The target is a type II toxin-antitoxin system RelE family toxin from Maribellus sediminis.

Target sequence: MGKNYKIVFRKSAEKQLLKLPKETARNILKQIQSLSANPVPSRSKKMAGFDNVFRLRFRNYRIVYRIEKDELIIEIIKIGHRQNIYK

Starting antibody Fv, with heavy chain (HC) and light chain (LC) each numbered sequentially: VH: EVQLVESGGGLVQPGGSLRLSCAASGFTSKIQITHWVRQAPGKGLEWVASILEWVSLTSYADSVKGRFTISADTSKNTAYLQMNSLRAEDTAVYYCARQDSGFPGLPFLSMGGPFQYWGQGTLVTVSS VL: DIQMTQSPSSLSASVGDRVTITCRASQSIRSFLAWYQQKPGKAPKLLIYSASTLQSGVPSRFSGSRSGTDFTLTISSLQPEDFATYYCQQLLSIGSTFGQGTKVEIK

The predicted pose of the binder on its target:
Amino acid sequence: MGKNYKIVFRKSAEKQLLKLPKETARNILKQIQSLSANPVPSRSKKMAGFDNVFRLRFRNYRIVYRIEKDELIIEIIKIGHRQNIYK
Amino acid sequence: EVQLVESGGGLVQPGGSLRLSCAASGFTSKIQITHWVRQAPGKGLEWVASILEWVSLTSYADSVKGRFTISADTSKNTAYLQMNSLRAEDTAVYYCARQDSGFPGLPFLSMGGPFQYWGQGTLVTVSS
Amino acid sequence: DIQMTQSPSSLSASVGDRVTITCRASQSIRSFLAWYQQKPGKAPKLLIYSASTLQSGVPSRFSGSRSGTDFTLTISSLQPEDFATYYCQQLLSIGSTFGQGTKVEIK
Repeated sequence: MGKNYKIVFRKSAEKQLLKLPKETARNILKQIQSLSANPVPSRSKKMAGFDNVFRLRFRNYRIVYRIEKDELIIEIIKIGHRQNIYK
Repeated sequence: EVQLVESGGGLVQPGGSLRLSCAASGFTSKIQITHWVRQAPGKGLEWVASILEWVSLTSYADSVKGRFTISADTSKNTAYLQMNSLRAEDTAVYYCARQDSGFPGLPFLSMGGPFQYWGQGTLVTVSS
Repeated sequence: DIQMTQSPSSLSASVGDRVTITCRASQSIRSFLAWYQQKPGKAPKLLIYSASTLQSGVPSRFSGSRSGTDFTLTISSLQPEDFATYYCQQLLSIGSTFGQGTKVEIK
């Protein structure tokens, strides 16, 4: 328990976040920040075919992220609408 | 040239209110994270509050929650600290500091620092 | 939350001395730590981030290192302008936490 992860954004995820409406971006950021203390919440699922990649759900949006336990890092890979997240 | 200028400090009685301002100029990044850090006379640095200005996402130290409110007006490049229900232990120099999200070698949107830019501070004295 | 314990609280040194200041984190923060210098009446100045990376414009006599949860700031040959108070800061979580400070005084 007790471990906190530093949240980092892949450049493409940063760009995706900046394109969202401000209220949506704010709420997604709150969800992402909570991963620091709880890296795999109930709203998150491990992605098939990957050892350390997860998908967090927020309304019609999905946040794809990677956990690096040894470095205490969570990297945000993609942010997008559920219909477009895998493109 | 990058510059941060605090204002609004002064003498106030316990229970009173003050609003501090932090005017920023010379920053080119689209994402700015502004912090307030205070230092009581002869004491160390104490983080007070932070705001990710673009989306008004805020965080507060436990010692000030419910009494202080951080806000920003991005059109004026100015952040504010509204301080209510002031106590003697709030007496300090209040610095604003900024973290540039585009700083080389650091992750984007890391609200924990480091603080690359600091103003010169504004003194708040809470005394009867 | 993450506590930063800084030592010593003060030290006396002469120009030319090697000075070592330490911070200990209450839990792992990896290399997410910064060092600041503050002179009387002035705002803090960033010296080191990511535990060992020198900020642009900082003299090479300053260095930082990490061993587990212990972090060290070293000044290899103290100069007159280095008499100041030094602070560490954890960079891992939201809501920054500073060490209590180390005052470096002239002997």

All structures and binding changes described here are computational predictions, and none has been measured.

Step 1 makes LC L91Y/I94A in CDR-L3, and the pair is computed to be neutral. LC Leu91 has a backbone hydrogen bond to target Lys6 and LC Ile94 rests on target Gln33, whereas the tyrosine finds no lasting partner and the alanine only grazes Lys6. The pose shifts, and new contacts elsewhere may offset the losses. The starting design remains the parent sequence.

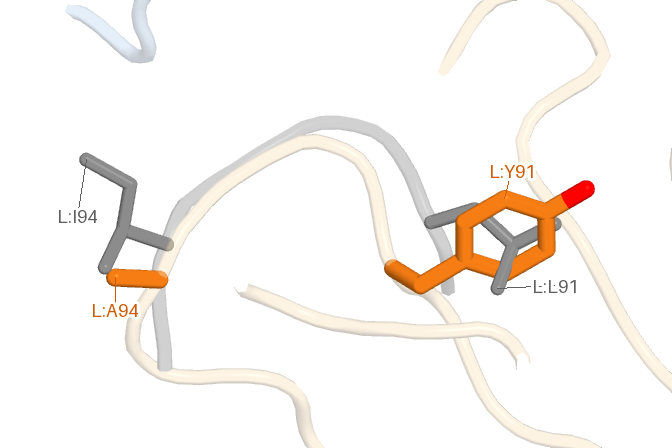
LC L91Y/I94A, with old side chains gray and new ones orange; target residues, blue in other close-ups, are too distant to be drawn. Throughout, dashed lines are the polar contacts of just the one model drawn; the text counts only contacts that most of the models share.

Step 2, HC G113Y with LC L92E, is computed to be unfavorable and is dropped. In the parent sequence, LC Leu92 lies against target Lys6 and HC Gly113 just reaches it. A glutamate might seem a natural partner for that lysine, but the variant cannot be placed reliably, and neither mutation can be singled out.

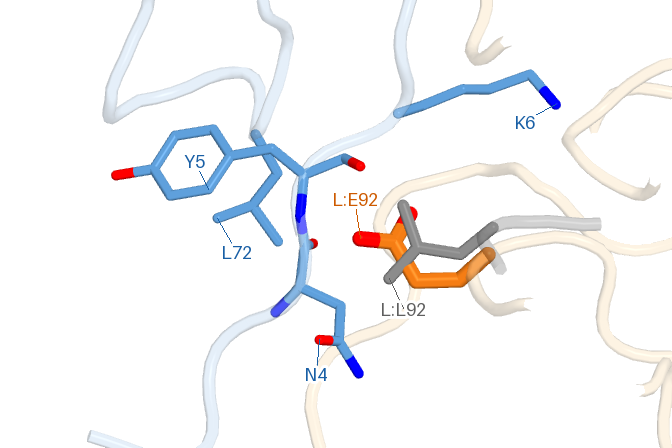
LC L92E, overlaid on the earlier pose beside target Asn4, Tyr5, Lys6 and Leu72.

In step 3, HC V55I is computed to be strongly unfavorable. This CDR-H2 valine sits against Arg26 on a target helix, and with isoleucine no dependable pose emerges. Such a penalty for one extra methylene suggests that there is little spare room, and valine stays.

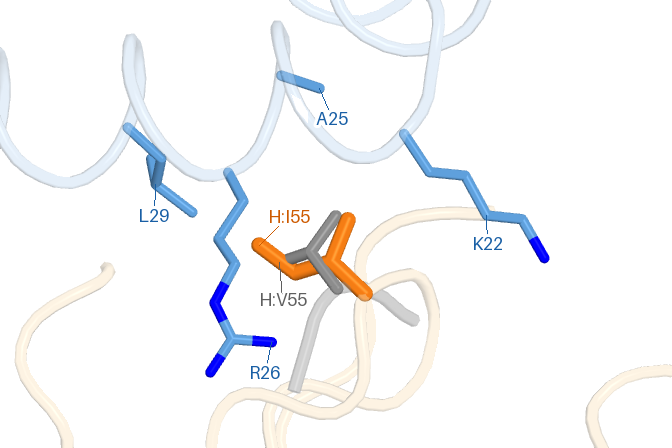
HC V55I with target Lys22, Ala25, Arg26 and Leu29.

Step 4 introduces HC P107F in CDR-H3, which is computed to be favorable. The proline contacts target Lys6 and Val8, while the phenylalanine meets target Phe9 and leaves Val8 to HC Leu106. Aromatic packing on this strand plausibly outweighs the loss of contact between LC Ile94 and target Gln33. The mutation joins the parent sequence.

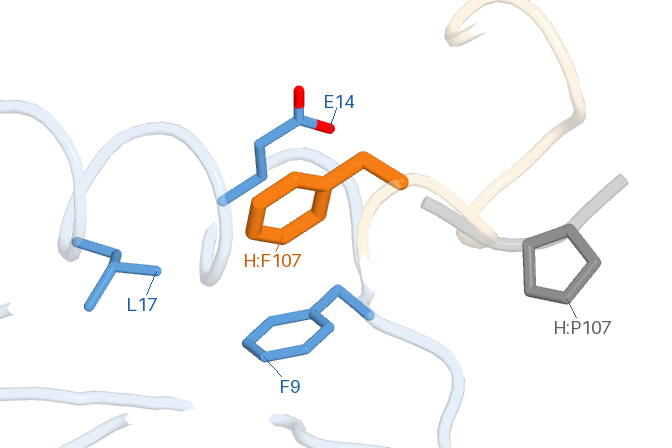
HC P107F with target Phe9, Glu14 and Leu17.

Step 5 changes the neighbor, HC F108Y, with essentially no computed effect. The phenylalanine lies against target Phe9, which the tyrosine only brushes, and HC Leu106 leaves target Val8. The hydroxyl gains no evident partner, and the mutation is not kept.

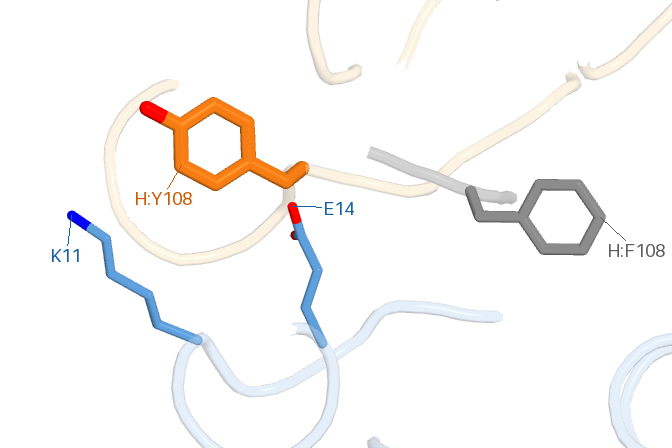
HC F108Y with target Lys11 and Glu14.

HC L106F, in step 6, is computed to be unfavorable. The leucine covers target Val8, but the ring holds no consistent contact. The pose moves, separating LC Arg30 from target Leu72 and LC Leu92 from target Asn4 and Tyr5. Extra bulk here appears to disturb the light chain's fit too, and leucine is retained.

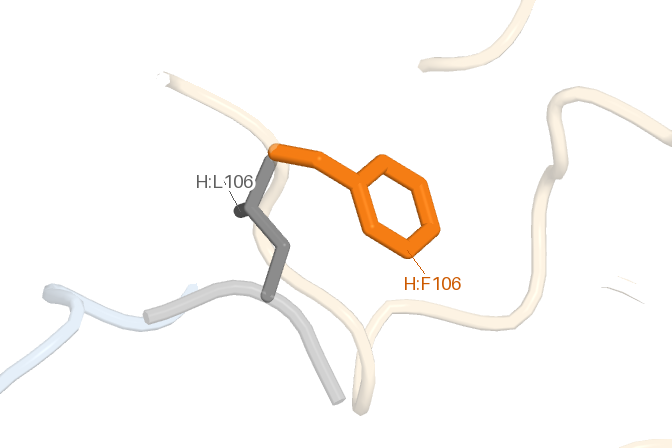
HC L106F, with no target residue near enough to be drawn.

Step 7, HC G105N, is computed to be neutral. The glycine shares a backbone-to-backbone hydrogen bond with target Phe9, while the asparagine has no stable contact. The contacts do not explain why that loss is tolerated. The parent sequence is unchanged.

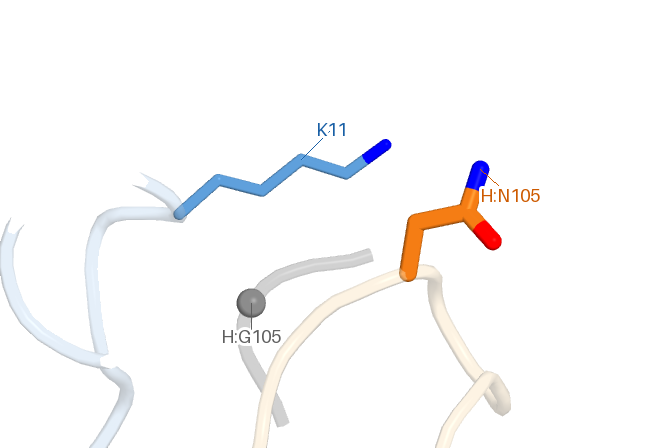
HC G105N with target Lys11.

Step 8 combines HC V55D/F107I and is computed to be strongly unfavorable. HC Val55 both packs against target Arg26 and hydrogen-bonds to it through its backbone, and HC Phe107 touches target Phe9. The variant has no trustworthy pose and is discarded. Step 3 makes the loss of valine a suspect, even with an acid offered to the arginine, but losing the ring may also contribute.

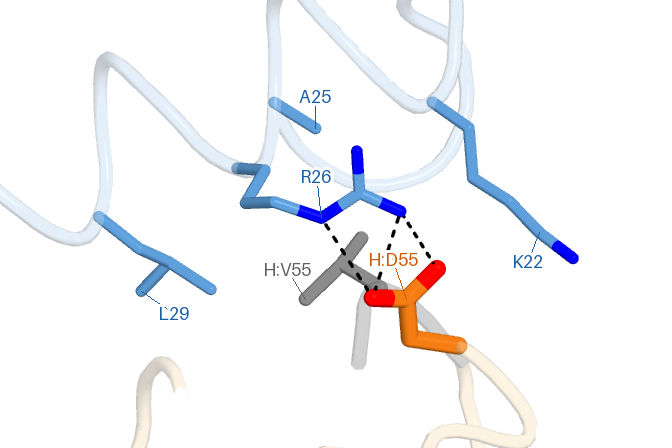
HC V55D with target Lys22, Ala25, Arg26 and Leu29.

For step 9, HC W54F with LC L92D, the result is computed to be unfavorable. HC Trp54 spans target Leu17, Leu18, Lys22 and Ala25, and the smaller ring no longer reaches Leu17. LC Leu92 fits against target Asn4, Tyr5, Lys6 and Leu72, whereas aspartate only skims Lys6. LC Arg30 also loses its salt bridge to target Glu71. Both mutations remove nonpolar surface, so either could be responsible, and neither is kept.

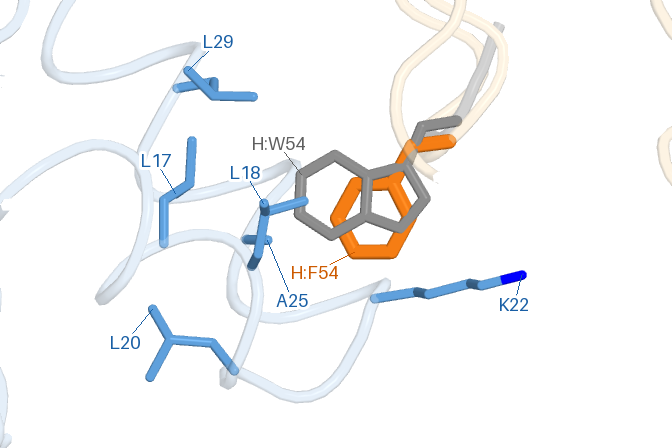
HC W54F with target Leu17, Leu18, Lys22 and Ala25.

Step 10 enlarges two leucines, HC L57Y/L109F, a change computed to be unfavorable. HC Tyr57 adds target Leu29 and Gln33 to the existing Lys30 contact, and HC Phe109 trades target Ile7 for Phe9 and Glu14. Elsewhere, the salt bridge to target Glu71 disappears, as does packing on target Val8 and Tyr5. These losses may outweigh the local gains, and both leucines stay.

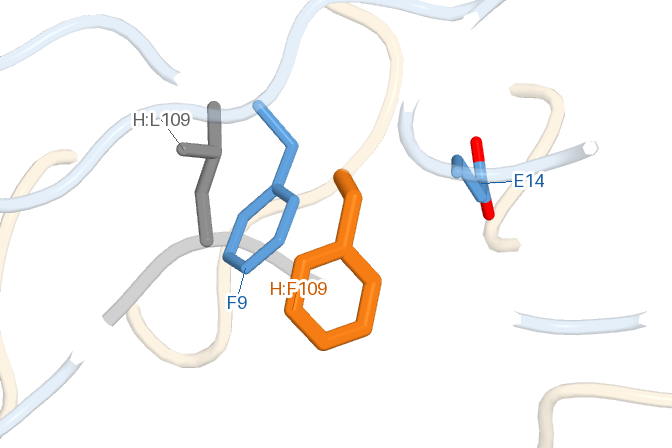
HC L109F with target Phe9 and Glu14.

In step 11, HC W54R is computed to be unfavorable. Arginine touches target Leu18 and hydrogen-bonds to its backbone, but gives up the tryptophan's contacts with target Leu17, Lys22 and Ala25. A slender, charged side chain seems a poor substitute for a broad ring on this largely nonpolar helical patch. Tryptophan remains.

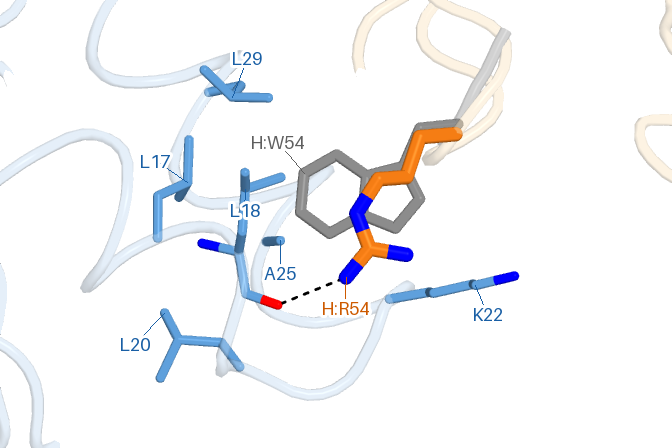
HC W54R with target Leu17, Leu18, Lys22 and Ala25.

Step 12 makes LC S31R/L92I, which is computed to be favorable. LC Ser31 in CDR-L1 has no regular partner, while arginine forms a salt bridge with target Glu71. LC Ile92 keeps the leucine's contacts with target Asn4, Tyr5, Lys6 and Leu72, and LC Gln27 gains hydrogen bonds to target Asn4 and the Gly2 backbone. The new charge pair is an appealing explanation, although neither mutation is tested alone. Both enter the parent sequence.

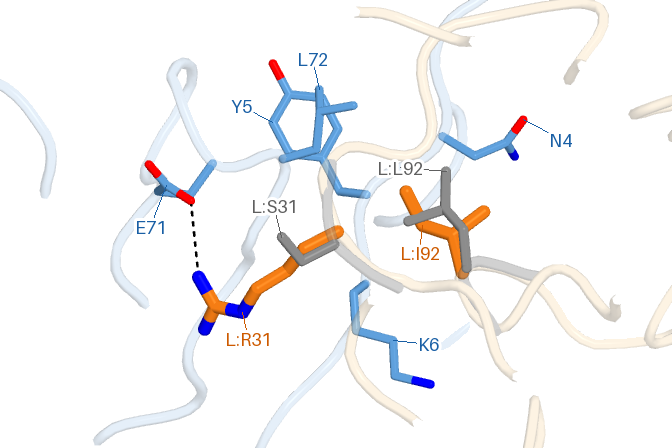
LC S31R/L92I with target Asn4, Tyr5, Lys6, Glu71 and Leu72.

LC R30S, step 13, is computed to be favorable. The arginine lies across target Asp70, Glu71 and Leu72, with a hydrogen bond to the Asp70 backbone and a salt bridge to Glu71. Serine still touches Glu71 and Leu72 and bonds to the Glu71 backbone instead. With LC Arg31 already pairing with that acid, a second arginine may be redundant, and a short polar group may fit more easily. Serine is carried forward.

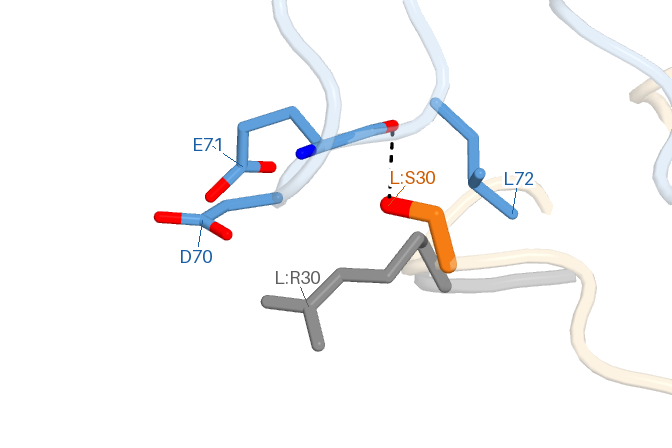
LC R30S with target Asp70, Glu71 and Leu72.

Step 14, LC S93I in CDR-L3, is computed to be unfavorable and is set aside. Neither residue maintains contact with the target, so the contacts leave this result unexplained.

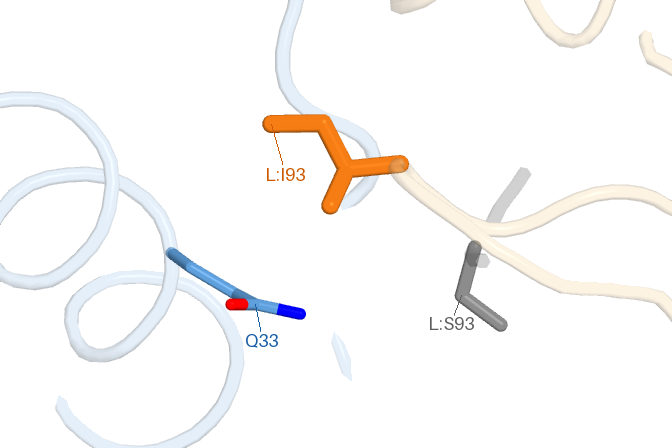
LC S93I with target Gln33.

Step 15 repeats HC F108Y on the current parent sequence, and it is again computed to be neutral. The phenylalanine now rests against target Lys11, while tyrosine makes only glancing contact with target Val8 and Phe9. The position appears to accept either ring, and phenylalanine stays.

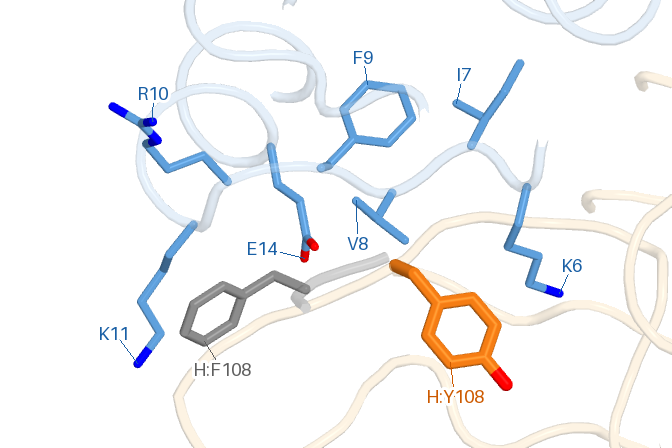
HC F108Y with target Val8, Phe9, Lys11 and nearby residues.

In step 16, HC M111F is computed to make little difference. The CDR-H3 methionine scarcely reaches target Gln33, whereas phenylalanine packs against it and adds a backbone hydrogen bond to target Lys6. The added contacts bring no predicted benefit, and the mutation is not adopted.

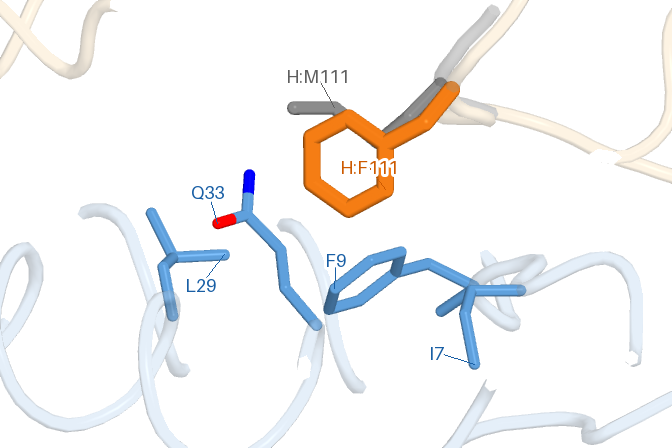
HC M111F with target Ile7, Phe9, Leu29 and Gln33.

Step 17 removes a side chain with LC I29G and is computed to be unfavorable. Isoleucine only brushes target Leu72, and glycine is similarly marginal at Glu71 and Leu72. However, LC Gln27 and LC Ser30 lose their hydrogen bonds to target Asn4 and Glu71, respectively, even as LC Arg66 gains a salt bridge to Glu71. The isoleucine may brace CDR-L1 for its neighbors, and it is retained.

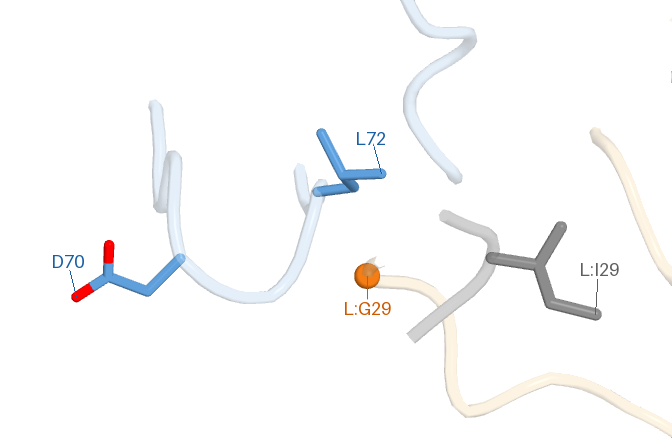
LC I29G with target Asp70 and Leu72.

Step 18, LC L91W, is computed to be neutral. Tryptophan preserves the backbone hydrogen bond to target Lys6 and adds packing against that residue, but the larger side chain seems to offer no net gain. The parent sequence keeps leucine.

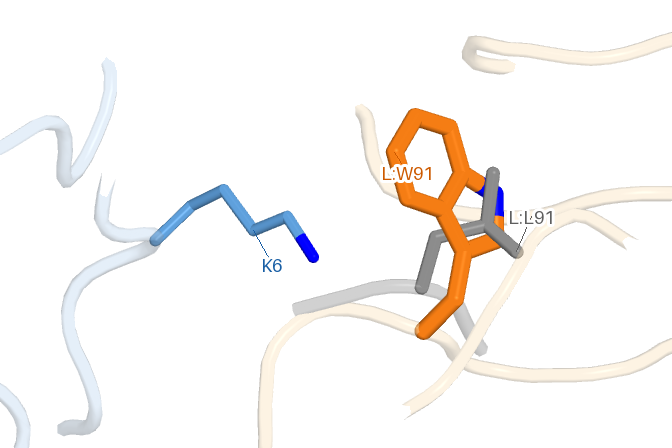
LC L91W with target Lys6.

The best design is the one from step 13, carrying HC P107F and LC R30S/S31R/L92I. It is computed to be far more favorable than the starting design, and its interface is predicted with confidence.

Final sequence: VH: EVQLVESGGGLVQPGGSLRLSCAASGFTSKIQITHWVRQAPGKGLEWVASILEWVSLTSYADSVKGRFTISADTSKNTAYLQMNSLRAEDTAVYYCARQDSGFPGLFFLSMGGPFQYWGQGTLVTVSS VL: DIQMTQSPSSLSASVGDRVTITCRASQSISRFLAWYQQKPGKAPKLLIYSASTLQSGVPSRFSGSRSGTDFTLTISSLQPEDFATYYCQQLISIGSTFGQGTKVEIK

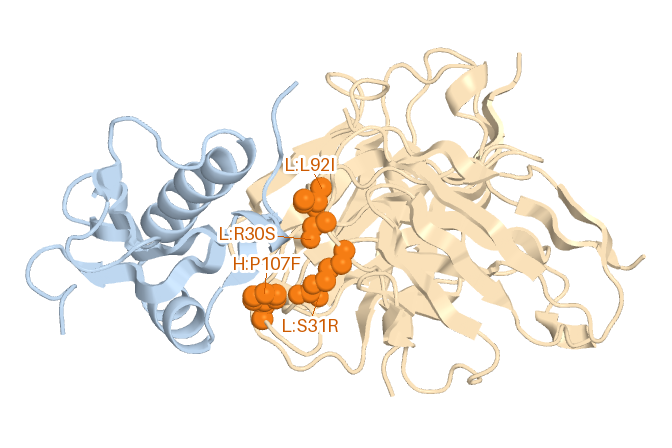
The whole final complex, with the target pale blue, the binder pale orange, and HC P107F and LC R30S/S31R/L92I as orange spheres.

On the target's helices, the predictions favor nonpolar side chains of well-matched size: a broad ring at HC Trp54 over target Leu17, Leu18, Lys22 and Ala25, and compact HC Val55 against Lys22 and Arg26. HC Ile31 on target Glu14 and Leu18 and HC Leu57 on target Lys30 extend this surface. In CDR-H3, phenylalanine is preferred to proline at HC 107, although it is not among the final model's main contacts. There, HC Phe108 meets target Lys11 and HC Leu109 meets target Phe9.

Around target Lys6, the modelled interface combines hydrogen bonds from HC Ser110 and the LC Leu91 backbone with packing from LC Phe32 and an aliphatic residue at LC 92. Near target Glu71, the favored arrangement is LC Arg31 for the charge and small, polar LC Ser30 for the backbone, with LC Gln27 reaching target Asn4 and LC Ile29 probably supporting the loop.

The predictions argue against replacing HC Trp54 or HC Val55, enlarging HC Leu106, and placing glycine at LC 29 or isoleucine at LC 93. Acids at LC 92 and aromatics at HC 57 and HC 109 also fare poorly, though only tested in pairs of mutations. Larger rings at LC 91 and HC 111 can add contacts without improving predicted binding, so a new contact is best judged by what happens across the whole interface.